Mutating a minibinder against YceD

The target is the large ribosomal RNA subunit accumulation protein YceD from Aeromonadales, possibly a single domain of it.

Target sequence: MAELAFSEVVNFEKLVANNAEYKTKIDPSYLPRLAEACSCILQPVDVEFKFYEDLQGLRTIEGSFNAKLRFVCQRCQKEFDKEITGSFISTCDEEKARSLKLDEKLDIVELNEDGSFNLLSFLEDCILLEIPYITSHDEDDPECVSADDSWSFGELHEDASKNPFSALADLKDKLKK

Starting minibinder: SYRRQLYMMMFRIRGEVGRAKSEEEYEEALDRVLGLIEEGRAMGDEEAIADFQETYMLVQQEMEKFLERERNQ

Computed backbone of the complex, before any changes:
Amino acid sequence: MAELAFSEVVNFEKLVANNAEYKTKIDPSYLPRLAEACSCILQPVDVEFKFYEDLQGLRTIEGSFNAKLRFVCQRCQKEFDKEITGSFISTCDEEKARSLKLDEKLDIVELNEDGSFNLLSFLEDCILLEIPYITSHDEDDPECVSADDSWSFGELHEDASKNPFSALADLKDKLKK
Amino acid sequence: SYRRQLYMMMFRIRGEVGRAKSEEEYEEALDRVLGLIEEGRAMGDEEAIADFQETYMLVQQEMEKFLERERNQ
């Protein structure tokens, strides 16, 4: 098992003071919530992030990630692989952000009383936010043959004389019934 | 959302300026903030325009401080 390049719980201000930067991979064994949100984490998750103080004194974490995940398509029920990417920027300075009127425009990291926070959980949260609520193939993916469409199913316009029109099939994003 | 993406860009620029080491880096930051102002105007988002304009002023002030330090060396 590959070890984390960082402690799970860290002191935010110490990392800011050091202008800490990380470019590393997180083994799936550290990401149980992400593992529960998909069928499989296909490889260690790439993460890149850094800590700094911005020009208005906001202590900040900024970064990005790339996760290659397997899902079950809710339209066709087959597995498919999807690359989940995203970026984030957050401050631990909620009161200062609020006084600058930036608190609704910049995400807030809540710190424990001792100035620490769970960095691993924070990164997992960021990744989870990028997973669509409904997971399915892209609309036009030729691998995605929904039950409705297959018949136009199952019966593929197979015999025009046998079918009621499958006109209903297209209602909902070519989705299932 | 696009609005959120523009604000993320604004905050990245603010962080980059805090680490800028040359006049060129400040000038590039100012150009990028002008782009944000233009996008705010295209969206008709008065709050975003004001925030991006304030960012422009902050970057400009930091550049002036940097140039003053260079001149006094």
């Amino acid at each position: 098992m590959a070890e984390l390049a960082f402690s799970e719980v860290v002191n935010f201000e110490k990392l800011v003071a050091n202008n800490a930067e990380y470019k590393t991979k997180i083994d799936p064994s550290y990401l149980p919530r992400l593992a529960e949100a998909c069928s499989c984490i296909l490889q260690p998750v790439d993460v890149e992030f850094k800590f700094y103080e911005d020009l208005q004194g906001l202590r900040t974490i900024e970064g990005s990630f790339n996760a290659k995940l397997r899902f079950v398509c809710q339209r066709c029920q087959k597995e498919f692989d999807k690359e989940i990417t995203g970026s984030f920027i957050s401050t631990c300075d909620e009161e200062k952000a609020r006084s600058l009127k930036l608190d609704e425009k910049l995400d807030i990291v809540e710190l424990n009383e001792d100035g620490s926070f769970n960095l691993l959980s924070f990164l997992e949260d960021c990744i989870l936010l990028e997973i669509p609520y409904i997971t399915s193939h892209d609309e036009d993916d030729p691998e995605c043959v929904s039950a409705d469409d297959s018949w136009s199913f199952g019966e593929l316009h197979e015999d025009a004389s046998k079918n009621p029109f499958s006109a209903l099939a297209d209602l909902k994003d070519k989705l299932k019934k | 959302s696009y609005r959120r993406q523009l604000y993320m860009m604004m905050f990245r620029i603010r962080g980059e300026v805090g680490r800028a080491k040359s006049e060129e880096e400040y000038e590039e930051a100012l150009d990028r903030v002008l782009g944000l102002i233009e996008e705010g105007r295209a969206m008709g988002d008065e709050e975003a325009i004001a925030d991006f304009q304030e960012t422009y002023m902050l970057v400009q002030q930091e550049m002036e401080k940097f140039l003053e330090r260079e001149r006094n060396q």

The structures and outcomes described here, including everything said about binding, are computed predictions and not measurements.

What happens when the binder's first helix takes the mutation F to Y at position 11? The mutant underperforms the starting design in silico by a wide margin. F11 nestles against the target's I89, L102, K105 and L106, whereas with tyrosine the binder has no reliably predicted placement. The added hydroxyl probably lacks either room or a hydrogen-bonding partner among these largely nonpolar neighbours. The starting design remains the incumbent, meaning the best so far and the basis for the next mutant.

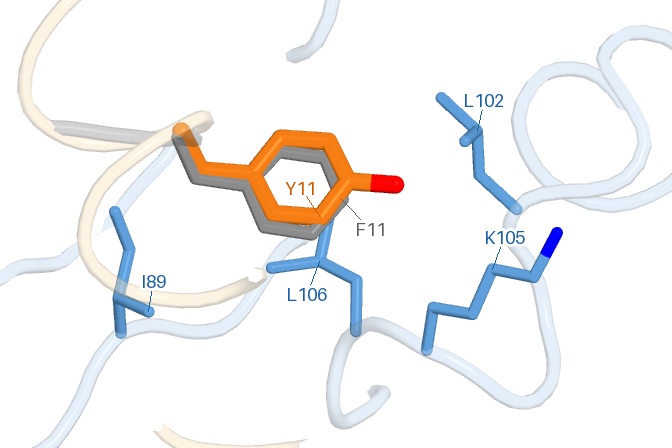
F to Y at position 11, overlaid on the incumbent's pose, with the old side chain in gray, the new one in orange and the target's I89, L102, K105 and L106 in blue. These views use one predicted model apiece and draw its polar contacts as dashes; only those that persist from model to model count as bonds in the text.

How does M to L at position 8, in the same helix, fare? In silico it underperforms the incumbent badly. M8 lies across the target strand at S87, F88 and I89. Leucine still meets F88 and I89 but loses S87. Both side chains are hydrophobic, so the difference is probably one of shape, with the longer, unbranched methionine better able to follow the strand. M8 stays.

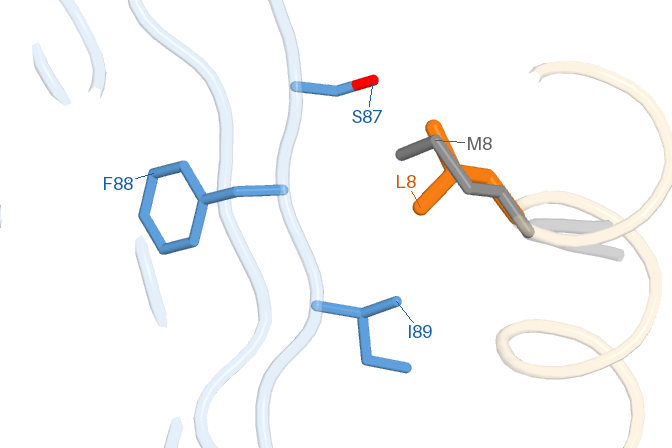
M to L at position 8, beside the target's S87, F88 and I89.

What is the effect of D to Q at position 51, in the third helix? This mutant falls far short, underperforming the incumbent in silico. D51 forms a salt bridge with the target's K105, while the neutral glutamine only grazes the target's L100, K101 and L102. The binder's E47 also stops packing against K105, and its R3 comes near that lysine, positive against positive. Binder R14 gains a salt bridge to target D54 and packing against Q56, evidently without compensating. The negative charge facing K105 appears to matter, and D51 is kept.

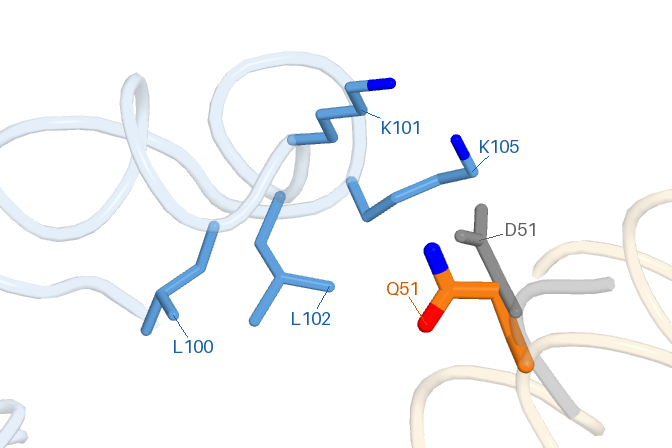
D to Q at position 51, with the target's L100, K101, L102 and K105.

Back in the first helix, what comes of Y to R at position 7? The result is a mutant that heavily underperforms in silico. The ring of Y7 rests against the target's K105, and with arginine there the prediction settles on no dependable complex. An aromatic ring is a good surface for a lysine to lie along, whereas arginine would bring a second positive charge, which may explain the drop. The incumbent is unchanged.

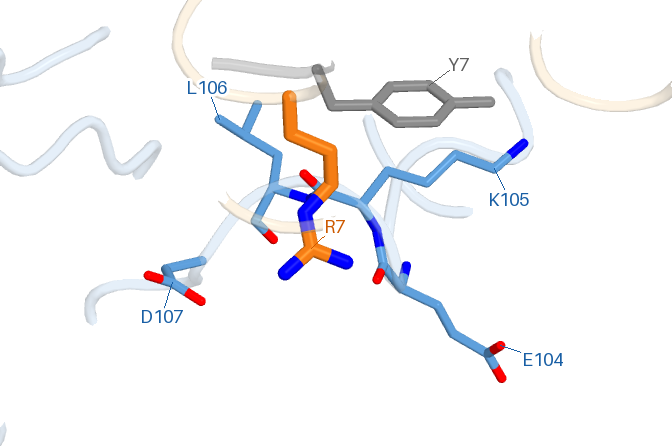
Y to R at position 7, overlaid on the incumbent's pose near the target's E104, K105, L106 and D107.

How does the design respond to G to K at position 15, also in the first helix? It underperforms the incumbent in silico, and the gap is large. G15 just brushes the target's Y52 and D54, and the lysine mutant cannot be placed on the target with confidence. Having no side chain, glycine may be what lets the helix lie close to this strand. It is retained.

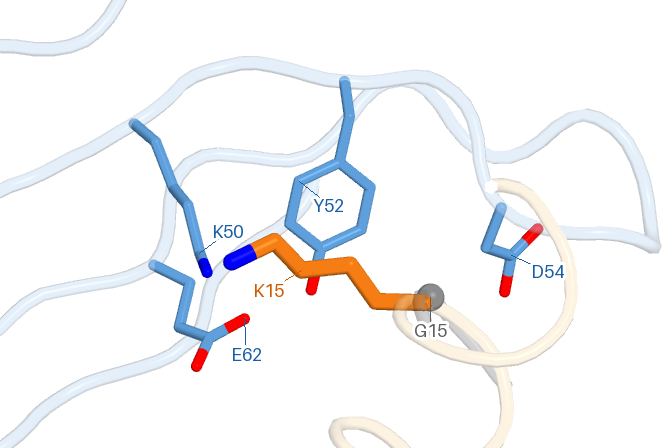
G to K at position 15, overlaid on the incumbent's pose with the target's K50, Y52, D54 and E62.

And E to Q at position 16, one residue further along? This mutant outperforms the incumbent in silico. Neither side chain keeps a consistent contact with the target, but the neighbours change: binder R14 gains a backbone-to-backbone hydrogen bond with target L55, and binder R19 now packs against target Y52. Removing the negative charge may let this stretch of helix settle differently, though any such effect is indirect. The mutant becomes the incumbent, and Q16 is carried forward.

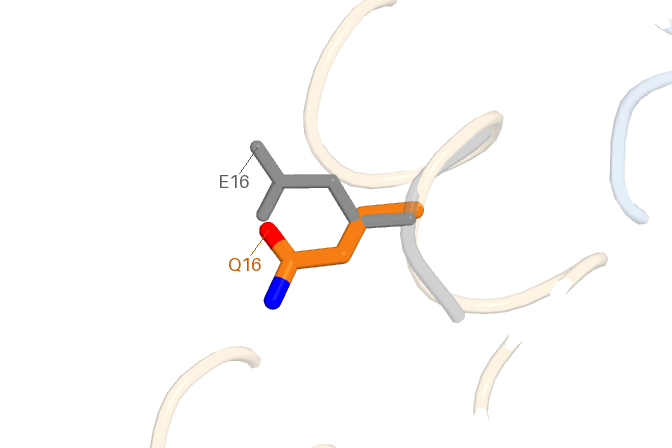
E to Q at position 16, with no target residue near enough to be drawn.

What does D to W at position 51 do to the new incumbent? The mutant underperforms it severely in silico. The salt bridge from D51 to the target's K105 is no longer possible, and no trustworthy arrangement of the two proteins emerges. Tryptophan's bulk may add to the trouble, but the much smaller glutamine also fares poorly here, so loss of the charge is the simplest shared explanation. D51 remains.

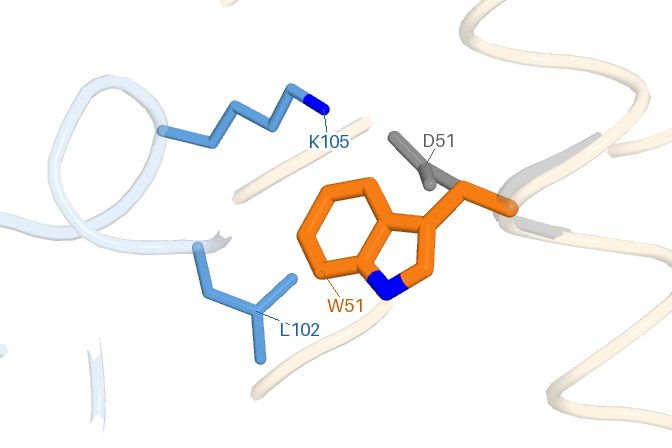
D to W at position 51, overlaid on the incumbent's pose beside the target's L102 and K105.

What if the third helix takes both E to Q at position 47 and L to Y at position 58? Together they make the design underperform in silico by a long way. In the incumbent, E47 packs against the target's K105 and forms a salt bridge with it, while L58 lies against the target's L55 and Q56. The double mutant has no well-defined predicted pose. The lost charge, the larger ring or both could be responsible, and this mutant cannot separate them. Neither mutation is kept.

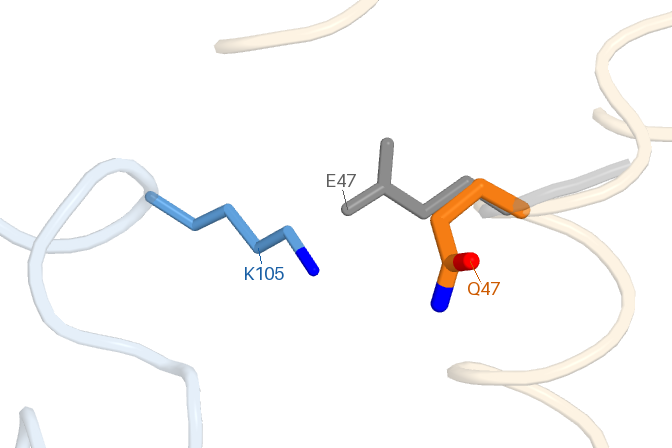
E to Q at position 47, overlaid on the incumbent's pose next to the target's K105.

How do E to S at position 28 and D to E at position 31, both in the second helix, turn out? The pair outperforms the incumbent in silico. Neither position has a lasting contact with the target, before or after. Elsewhere, the binder's E62 takes up packing against target L55 as the binder's L58 gives it up. These contacts do not explain the gain, and neither mutation can be credited alone. S28 and E31 join Q16 in the new incumbent.

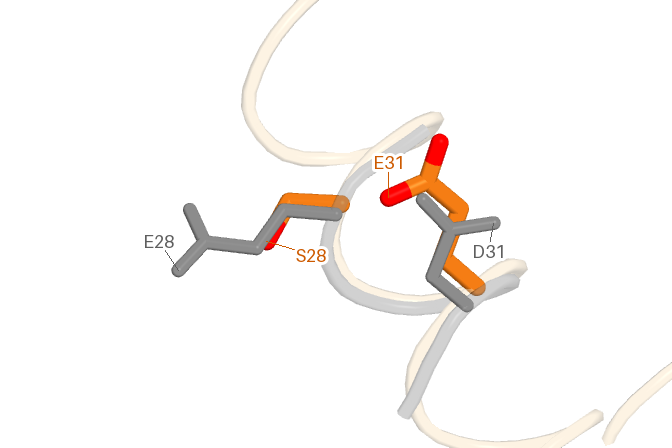
E to S at position 28 and D to E at position 31, with no target residue close enough to show.

What follows from L to M at position 58 in the third helix? The mutant underperforms the incumbent in silico. L58 now touches only the target's Q56, while methionine reaches both Q56 and L55. At the same time, binder R14 loses its packing against L55 and its backbone hydrogen bond to that residue. The methionine seems to gain its contact at the expense of a more valuable one, so L58 stays.

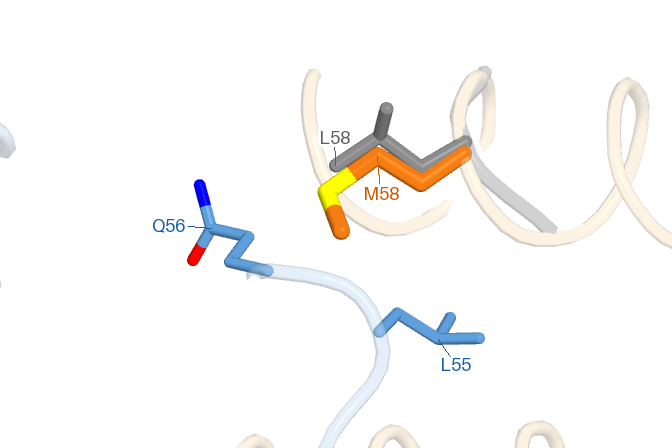
L to M at position 58 near the target's L55 and Q56, with the old binder overlaid on the new pose.

How does R to E at position 12, in the first helix, compare? In silico, it underperforms the incumbent by a great deal. Binder R12 lies against the target's E62, an opposite charge. Glutamate packs there too, but puts two negative charges side by side, and that repulsion is the likely cause. Other contacts shift: binder R4 gains a hydrogen bond to the backbone of target S87, and binder L58 replaces the binder's own E62 against target L55. R12 is retained.

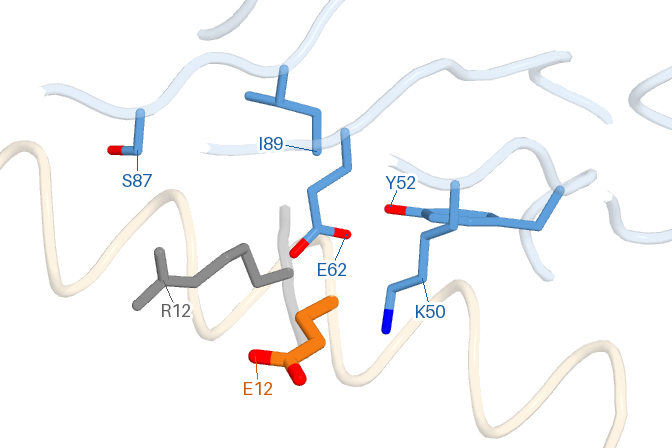
R to E at position 12, with the target's K50, Y52, E62, S87 and I89.

What does F to Y at position 11 give now that the binder carries Q16, S28 and E31? Once more the mutant underperforms sharply in silico. F11 still sits among the target's I89, L102, K105 and L106, and tyrosine again leaves the binder's placement uncertain. Seeing this in both backgrounds supports the inference that the site suits a ring without a polar tip. F11 stays.

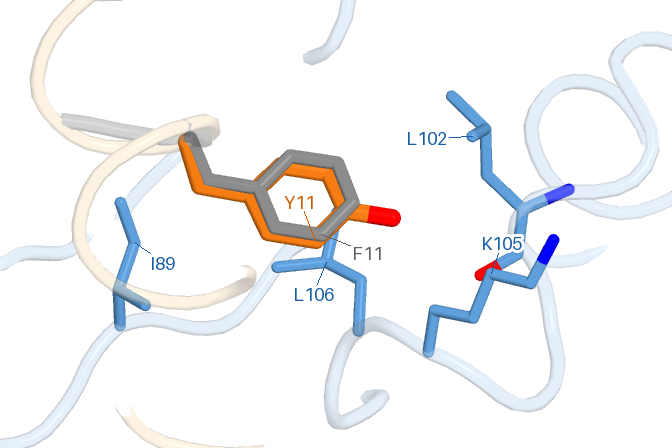
F to Y at position 11, overlaid on the current incumbent's pose among the target's I89, L102, K105 and L106.

Where does G to M at position 15 lead? It leads to a design that greatly underperforms the incumbent in silico. Glycine's light touch on the target's Y52 and D54 gives way to a complex that cannot be modelled with any assurance. Since uncharged methionine fares poorly just as charged lysine does, lack of space is a more plausible reason than charge. G15 is kept.

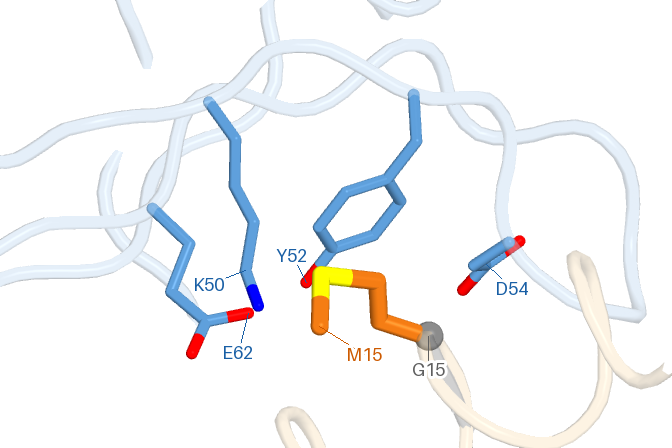
G to M at position 15, overlaid on the incumbent's pose near the target's K50, Y52, D54 and E62.

What about R to K at position 4, in the first helix, combined with L to M at position 58? This combination underperforms the incumbent in silico. K4 preserves the salt bridge that R4 makes with target D107, and binder R12 gains a hydrogen bond to the backbone of target G63. M58 again adds target L55 to its contact with Q56, and binder R14 again loses its packing and backbone hydrogen bond with L55. Methionine alone gives the same losses and a similar outcome, so it is probably the cause, leaving no clear sign that lysine helps or harms. Both mutations are dropped.

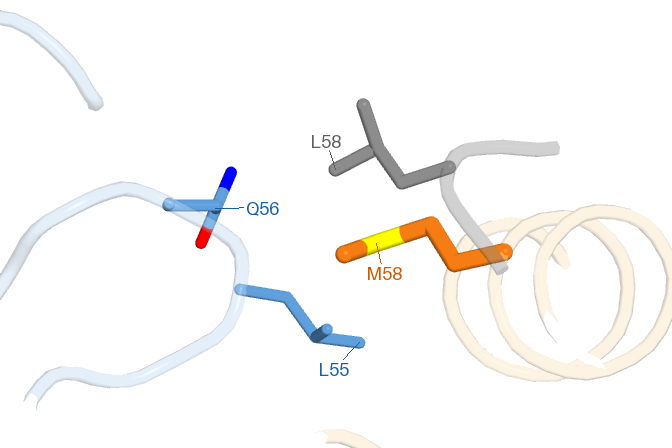
L to M at position 58, beside the target's L55 and Q56.

What happens with R to V at position 14, in the first helix? The mutant ends up far behind, underperforming in silico. R14 packs against the target's L55, hydrogen bonds to it backbone to backbone, and also hydrogen bonds to Q56. With valine, no convincing pose is found. Short, nonpolar and less comfortable in a helix, valine probably cannot reproduce arginine's hold on this loop. R14 remains.

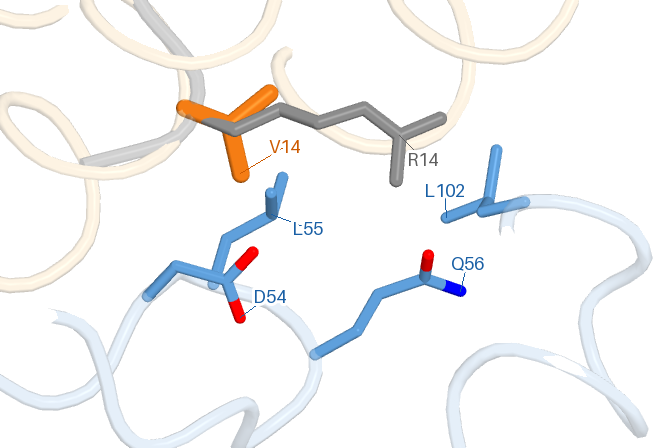
R to V at position 14, overlaid on the incumbent's pose with the target's D54, L55, Q56 and L102.

How does E to V at position 62 of the binder, in its third helix, fare? The mutant outperforms the incumbent in silico. The binder's E62 packs against target L55, whereas valine only skims it, so added contact cannot be the reason. Removing a charge from beside a hydrophobic leucine may help, as may leaving the loop more room, but the contacts do not settle it. V62 is carried forward.

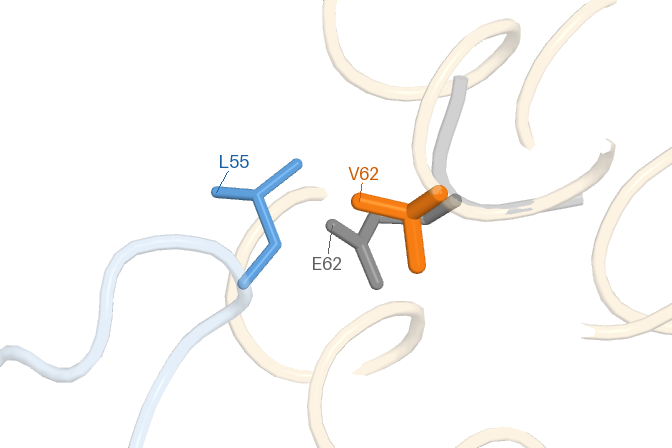
E to V at binder position 62, near the target's L55.

The best design overall therefore carries E to Q at position 16, E to S at position 28, D to E at position 31 and E to V at position 62. It outperforms the starting design in silico by a large margin, and its interface is predicted with confidence.

Final minibinder: SYRRQLYMMMFRIRGQVGRAKSEEEYESALERVLGLIEEGRAMGDEEAIADFQETYMLVQQVMEKFLERERNQ

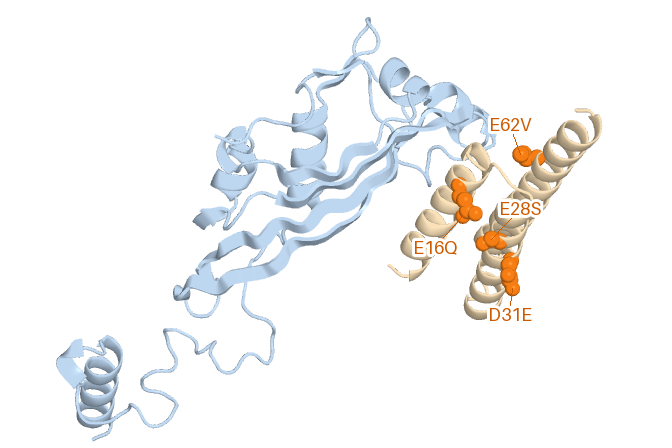
The final complex, with the target in pale blue, the binder in pale orange and the side chains that differ from the start as orange spheres.

The predictions favor a binder whose first helix carries most of the interface. They call for a nonpolar ring, F11, among the target's I89, L102, K105 and L106, and a flexible M8 along target S87 to I89. G15 appears to leave needed room beside target Y52 and D54. Binder R14 holds the loop at target L55 and Q56, with binder V17 against L55 and binder L58 against Q56.

They also favor matched charges: R12 opposite the target's E62, a positive residue at position 4 opposite target D107, and the acidic D51 and E47 at target K105, which the binder's Y7 also flanks. The evidence is firmer for D51 than for E47, which is never changed alone.

The changes to avoid, by these predictions, are a hydroxyl on the ring at 11, leucine at 8, a long side chain at 15, valine at 14, methionine at 58, loss of the acid at 51, and like charges facing the target's E62 or K105. The computed gains come from leaving the central contacts in place and changing acidic residues at the edge of the interface or away from it.